# Changing a minibinder against a ketosteroid isomerase-like protein

The target is a ketosteroid isomerase-like protein from Actinomycetes.

Target sequence: MSATPATSATSFTVPFDPERPDLTADTDIQNEIFIQVFNSGDGELFNRLYLDDSISNFSGEPLTGAARLAFFKEFLASKPTLEARVTHSYVAGDVALIGVEYAIDSTGPDGEPVRLEGVCTDVLRKTEDGRWLMAIDRPVAATGLVADQ

Starting binder sequence: SQRGVRLSVREAVKVLKKYAKDATEEELGDIVVKFLKKFPALARKVPGSPPVDDPDSEFVFSDQSLFFLIVFAGLEIKKRRAAQ

All structures and binding effects here are model predictions, and experiments might show something different.

## G4F and V71I

Against the target, the G4F/V71I form is predicted to perform better than the starting binder. In the binder's first strand, G4 has no stable contact, whereas F4 grazes target G60, E61 and V146. In its third helix, V71 only skims the target, but I71 rests against target F75 and S106. The longer hydrophobic side chain may fill this space better, although either change could account for the gain. Both are carried forward in the running best.

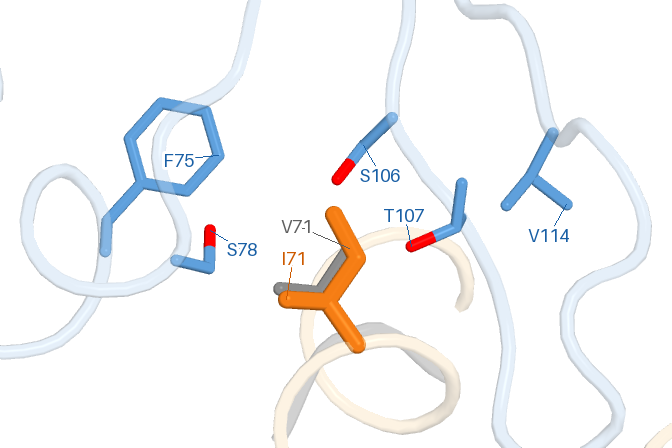
V71I near target F75, S78 and S106, with the old side chain gray, the new one orange and target residues blue. Dashes in these pictures mark polar contacts in a single prediction; a bond that most other predictions lack is treated as absent in the text.

## R44M and F67L

In our computational screen, R44M with F67L is predicted to weaken binding. Binder loop residue R44 forms a salt bridge with target E61, which uncharged methionine cannot replace. In the third helix, F67 lies against target F75, I104, V114, R115 and L116, a largely hydrophobic patch; the smaller leucine reaches only V114 and L116. Either loss could explain the result, and neither change is kept.

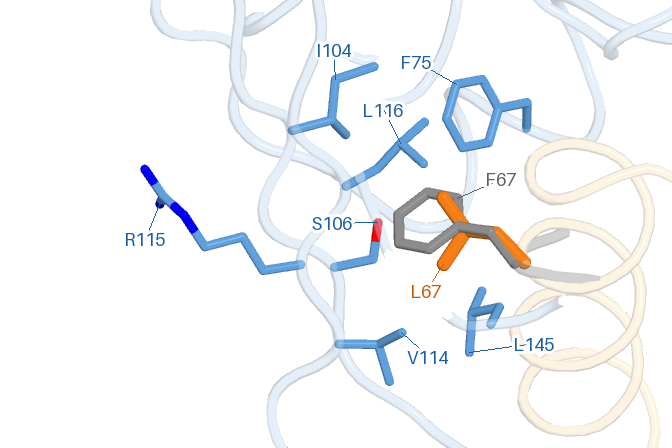
F67L beside target F75, I104, V114 and L116.

## F4L and F61K

The F4L and F61K changes are predicted to hurt binding severely. Both phenylalanines sit in binder strands and lightly touch target V146, with F4 also brushing target G60 and E61. The model cannot place the changed binder with confidence, so its new contacts are unknown. Such light contacts hardly explain the loss; the rings may instead support the binder's own fold. The running best stands.

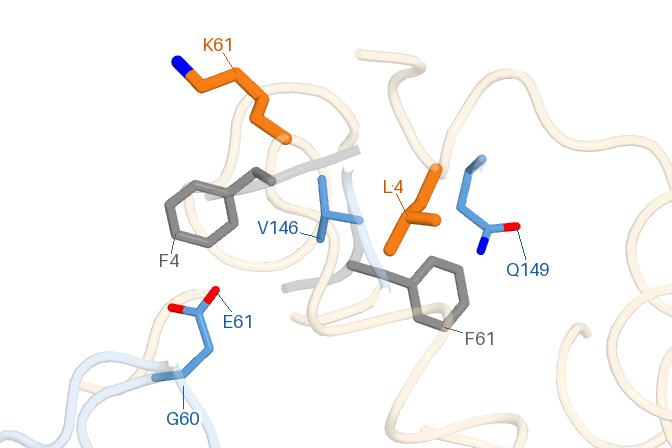
F4L and F61K, laid onto the earlier design's pose, near target G60, E61 and V146.

## Y19V and F67E

The Y19V/F67E form is expected to perform far worse than the running best and is set aside. In the binder's first helix, V19 preserves the backbone hydrogen bond to target D110 but trades tyrosine's contact with target V114 for E112. Binder E67 meets target L116 and L145, losing the rest of the phenylalanine's patch. Placing a carboxylate among hydrophobic groups is probably costly, though Y19V may share the blame.

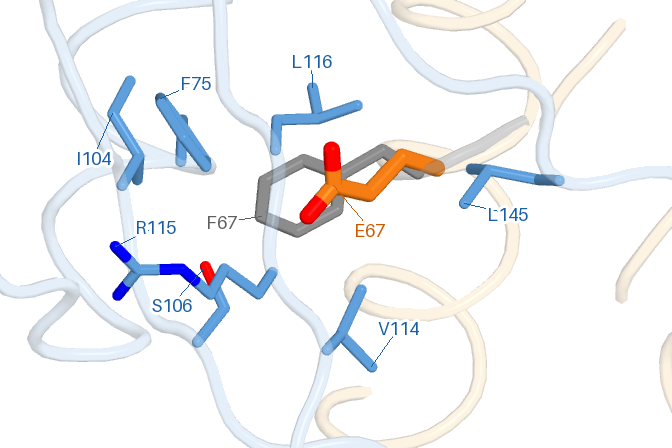
F67E among target F75, I104, V114, L116 and L145.

## R3Y and F68T

The screen predicts that R3Y with F68T greatly weakens binding. Binder loop residue R3 hydrogen-bonds to the backbone of target A142 and T143, whereas Y3 merely grazes target A141 and V146. In the third helix, F68 nestles against target F58, S59, F71 and F75, and the small, polar threonine retains only F71 and F75. Lost hydrogen bonding and poorer aromatic packing are both plausible causes. Neither change is retained.

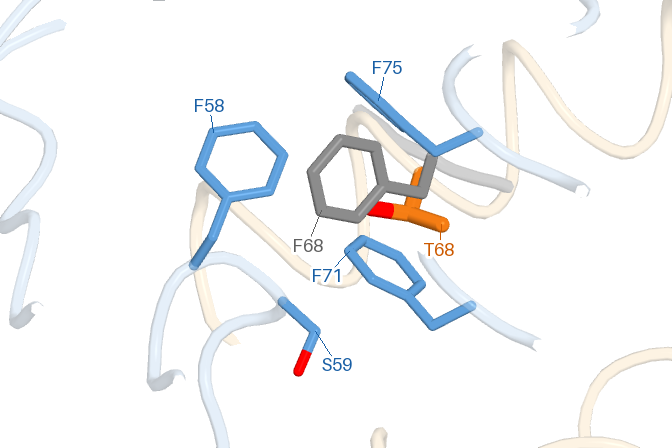
F68T beside target F58, S59, F71 and F75.

## S62A and Q64I

Together, S62A and Q64I are predicted to be roughly neutral for binding. In the binder's second strand, A62 sits closer against target S59 than serine does. In the third helix, Q64 contacts target S59 and G60 and hydrogen-bonds to the backbone of target P139. Isoleucine gives up that bond and lies against target F58, L116 and P139. Hydrophobic contact may offset the polar loss, but the running best stays in place.

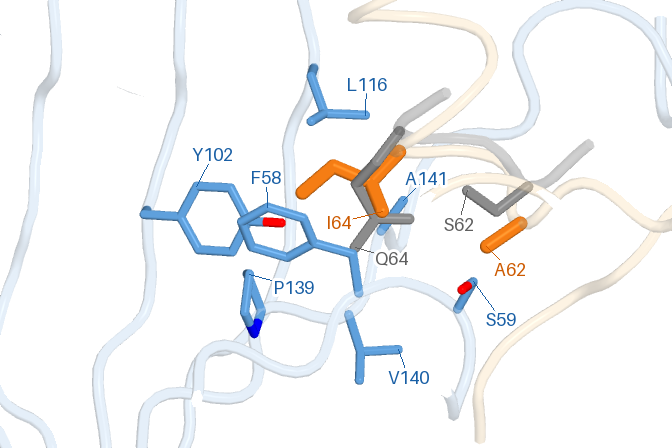
Q64I and S62A near target F58, S59, L116 and P139.

## V15P and A73Y

Against the target, the V15P/A73Y form is predicted to do worse than the running best. Binder P15 still touches target Q149, and Y73 in the third helix makes fuller contact with target P109 than alanine does. However, binder Y19 loses its backbone hydrogen bond to target D110. Proline lacks an amide hydrogen and may distort the first helix, which holds both positions 15 and 19. The pair is dropped.

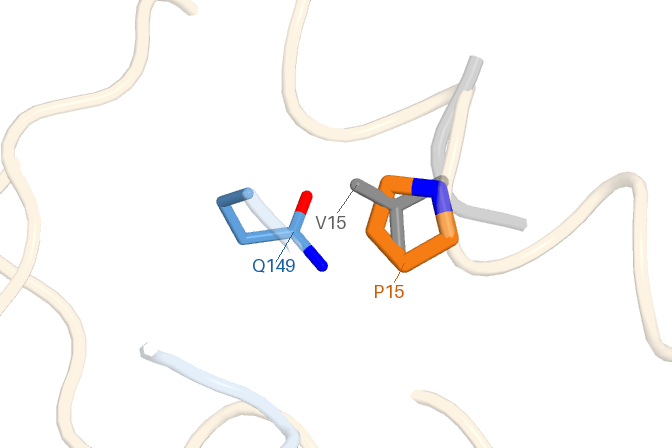
V15P beside target Q149.

## Q2R and L42Y

In the screen, Q2R with L42Y is predicted to weaken binding. Binder loop residue Q2 skims target G60 and R138 to V140, while R2 moves to hydrogen-bond with the backbone of target V146 and A147. In another binder loop, Y42 meets the same target residues as leucine: S59, L63 and F71. These contacts do not explain the decline, and neither change is adopted.

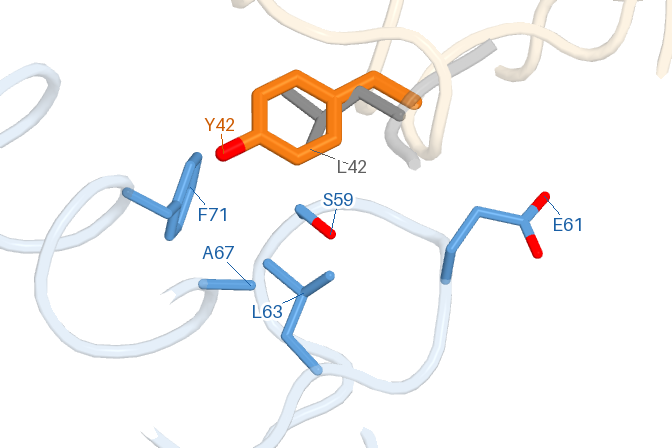
L42Y next to target S59, L63 and F71.

## A12V and V15I

The A12V and V15I changes are predicted to help binding. Both enlarge hydrophobic side chains in the binder's first helix. Position 12 has no lasting target contact before or after, and I15 touches target Q149 just as valine does. The new contacts appear in the third helix, where binder D63 meets target G144 and binder I70 meets target L145. Better internal packing may adjust how that helix sits. Both changes join G4F and V71I in the running best.

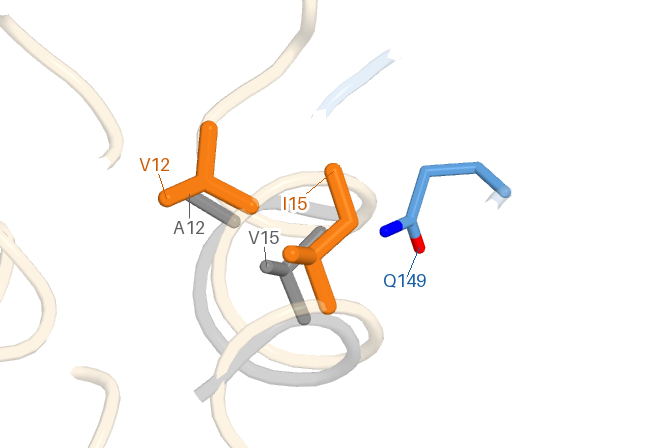
V15I and A12V, shown with target Q149.

## D30N and S57A

The D30N/S57A form is expected to perform on a par with the running best. Binder position 30 lies in the second helix and position 57 in a loop, and neither engages the target before or after. Removing a charge and a hydroxyl here appears to matter little, so the running best stands.

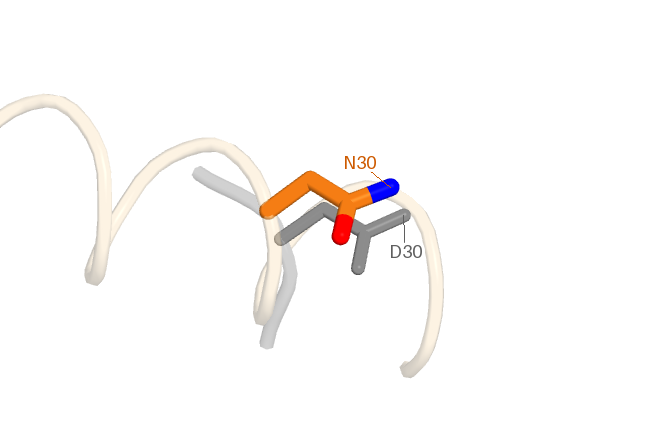
D30N, with no target residue close enough to be drawn.

## F67W and A73G

The screen predicts weaker binding for F67W with A73G. Binder W67 keeps the phenylalanine's partners and adds target S106, while G73, like alanine, only brushes target P109. Elsewhere, binder D63 loses contact with target A141 and its hydrogen bond to the backbone of target L145, and binder I15 leaves target Q149. The larger ring may displace its neighbors, or glycine may loosen the third helix. Both changes are discarded.

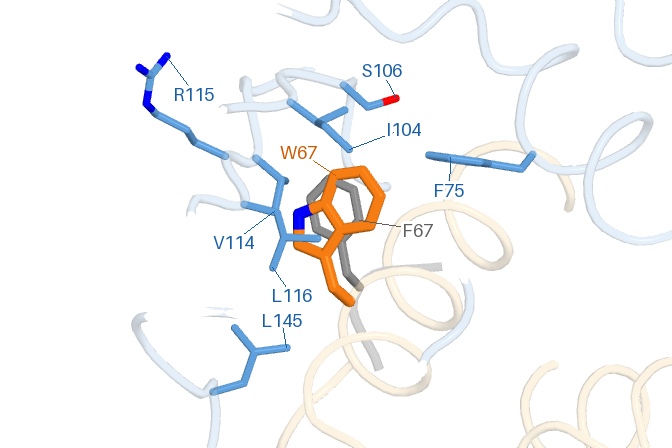
F67W among target F75, I104, S106, V114 and L116.

## D22T and S65A

The D22T and S65A changes are predicted to be about neutral for binding and are not kept. Binder loop residue D22 lies near the like-charged target D110, and threonine removes that pairing while still grazing D110, without evident benefit. In the third helix, A65 preserves serine's hydrogen bond to target S59. The bond joins the two backbones, so it needs no side-chain hydroxyl.

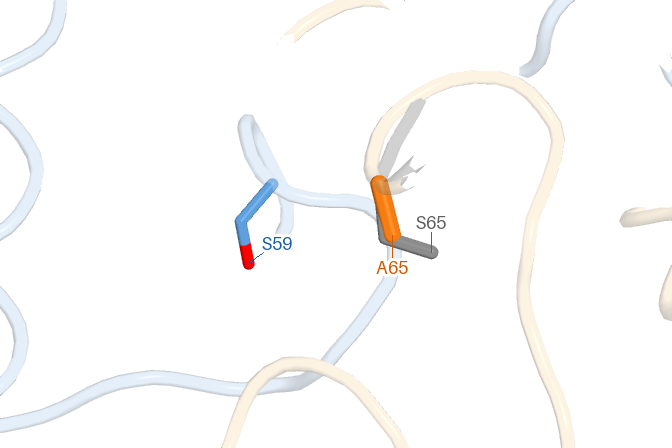
S65A beside target S59.

## S65Y and L75T

Against the target, the S65Y/L75T form is predicted to fare worse than the running best. Binder Y65 loses the backbone hydrogen bond to target S59 and makes only glancing contact. Since alanine preserves this bond, tyrosine's bulk may be the obstacle. Farther along the helix, L75 rests against target S78, whereas the shorter threonine just skims target E74 and S78. Either change could contribute, and both are left out.

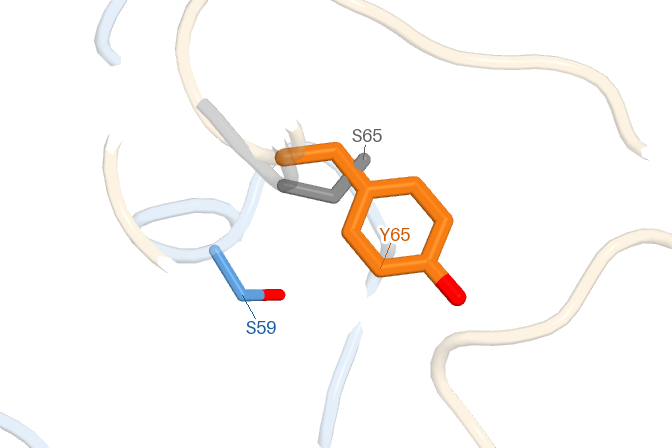
S65Y beside target S59.

## D30N and S65A

In the screen, D30N with S65A is predicted to leave binding essentially unchanged. Binder N30 stays clear of the target, and A65 again holds the backbone hydrogen bond to target S59. This supports the inference that a small side chain suffices at position 65. The running best is retained.

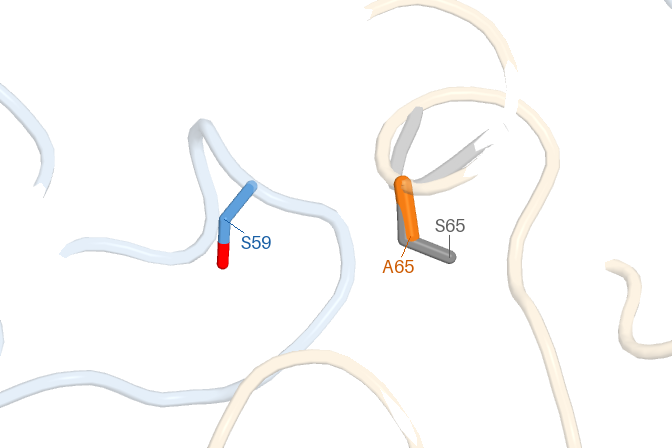
S65A next to target S59.

## R10K and D30N

The R10K and D30N changes are expected to have little effect on binding. R10K preserves a positive charge in the binder's first helix, and neither position makes a stable target contact in either form. Binder D22 is no longer close to target D110, again without a clear gain. Neither change is carried forward.

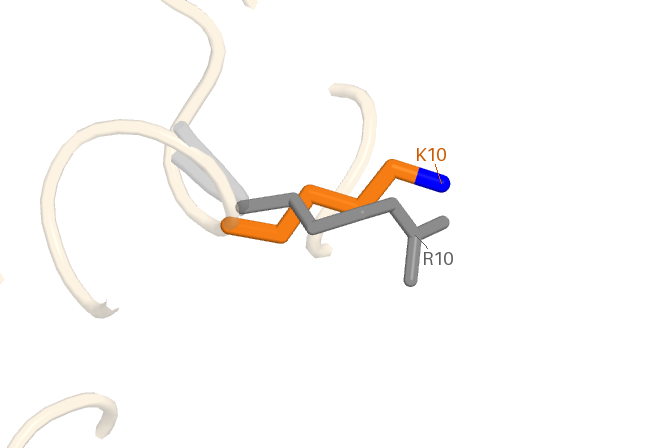
R10K, with no target residue near enough to be drawn.

## K21N and F39L

The K21N/F39L form is predicted to perform far worse than the running best and is not adopted. Both positions lie in binder loops. N21 keeps lysine's backbone hydrogen bond to target D110 and adds another bond to it, while L39 extends phenylalanine's contact with target E74 to A70 and F71. Meanwhile, binder Y19 loses target V114 and binder L42 loses target S59. The interface rearranges, but the contacts do not clearly explain so large a decline.

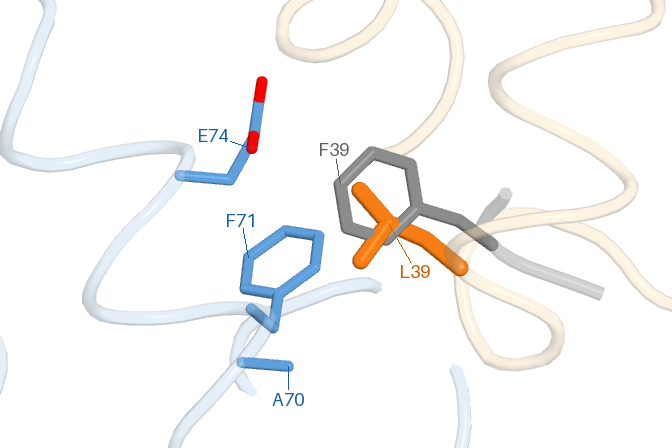
F39L near target A70, F71 and E74.

## The final design

The best design overall carries G4F, A12V, V15I and V71I. It is predicted to bind better than the starting binder, with a confidently modelled interface.

Final binder sequence: SQRFVRLSVREVVKILKKYAKDATEEELGDIVVKFLKKFPALARKVPGSPPVDDPDSEFVFSDQSLFFLIIFAGLEIKKRRAAQ

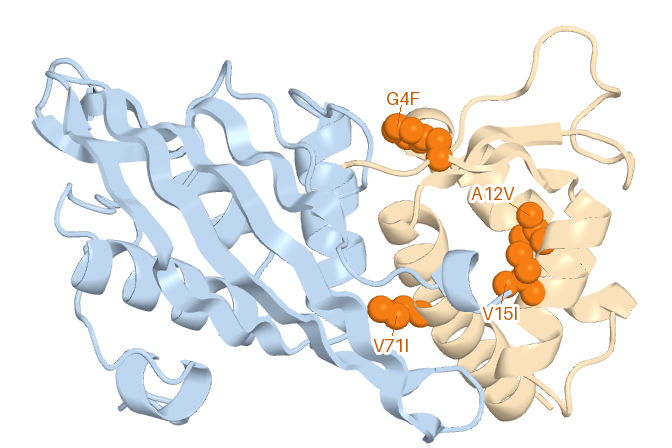
The whole final complex, with the target pale blue, the binder pale orange and side chains that differ from the start as orange spheres.

## What this target wants from a binder

The predictions favor a hydrophobic face on the binder's third helix: F67 against target F75, I104, V114 and L116, F68 against target F71 and F75, and I71 against target F75 and S106. Designs with a smaller, charged or larger residue at 67 all rank lower. Nearby, a small serine or alanine at binder position 65 preserves the backbone bond to target S59.

Around this face, the favored design has polar anchors: binder R44 and K38 form salt bridges with target E61 and E74, D63 bonds to the target backbone at L145 and V146, and the backbones of Y19 and K21 hold target D110. Binder position 64 appears to accept glutamine or isoleucine.

The predictions also favor modestly larger hydrophobic residues at binder positions 12 and 15, and keeping R3, F4, F39, L42, F61 and L75. They argue against proline at 15, bulk at 65, a small polar residue at 68 and glycine at 73. Because every change comes paired with another, these individual preferences remain inferences, and extra contacts alone do not guarantee stronger predicted binding.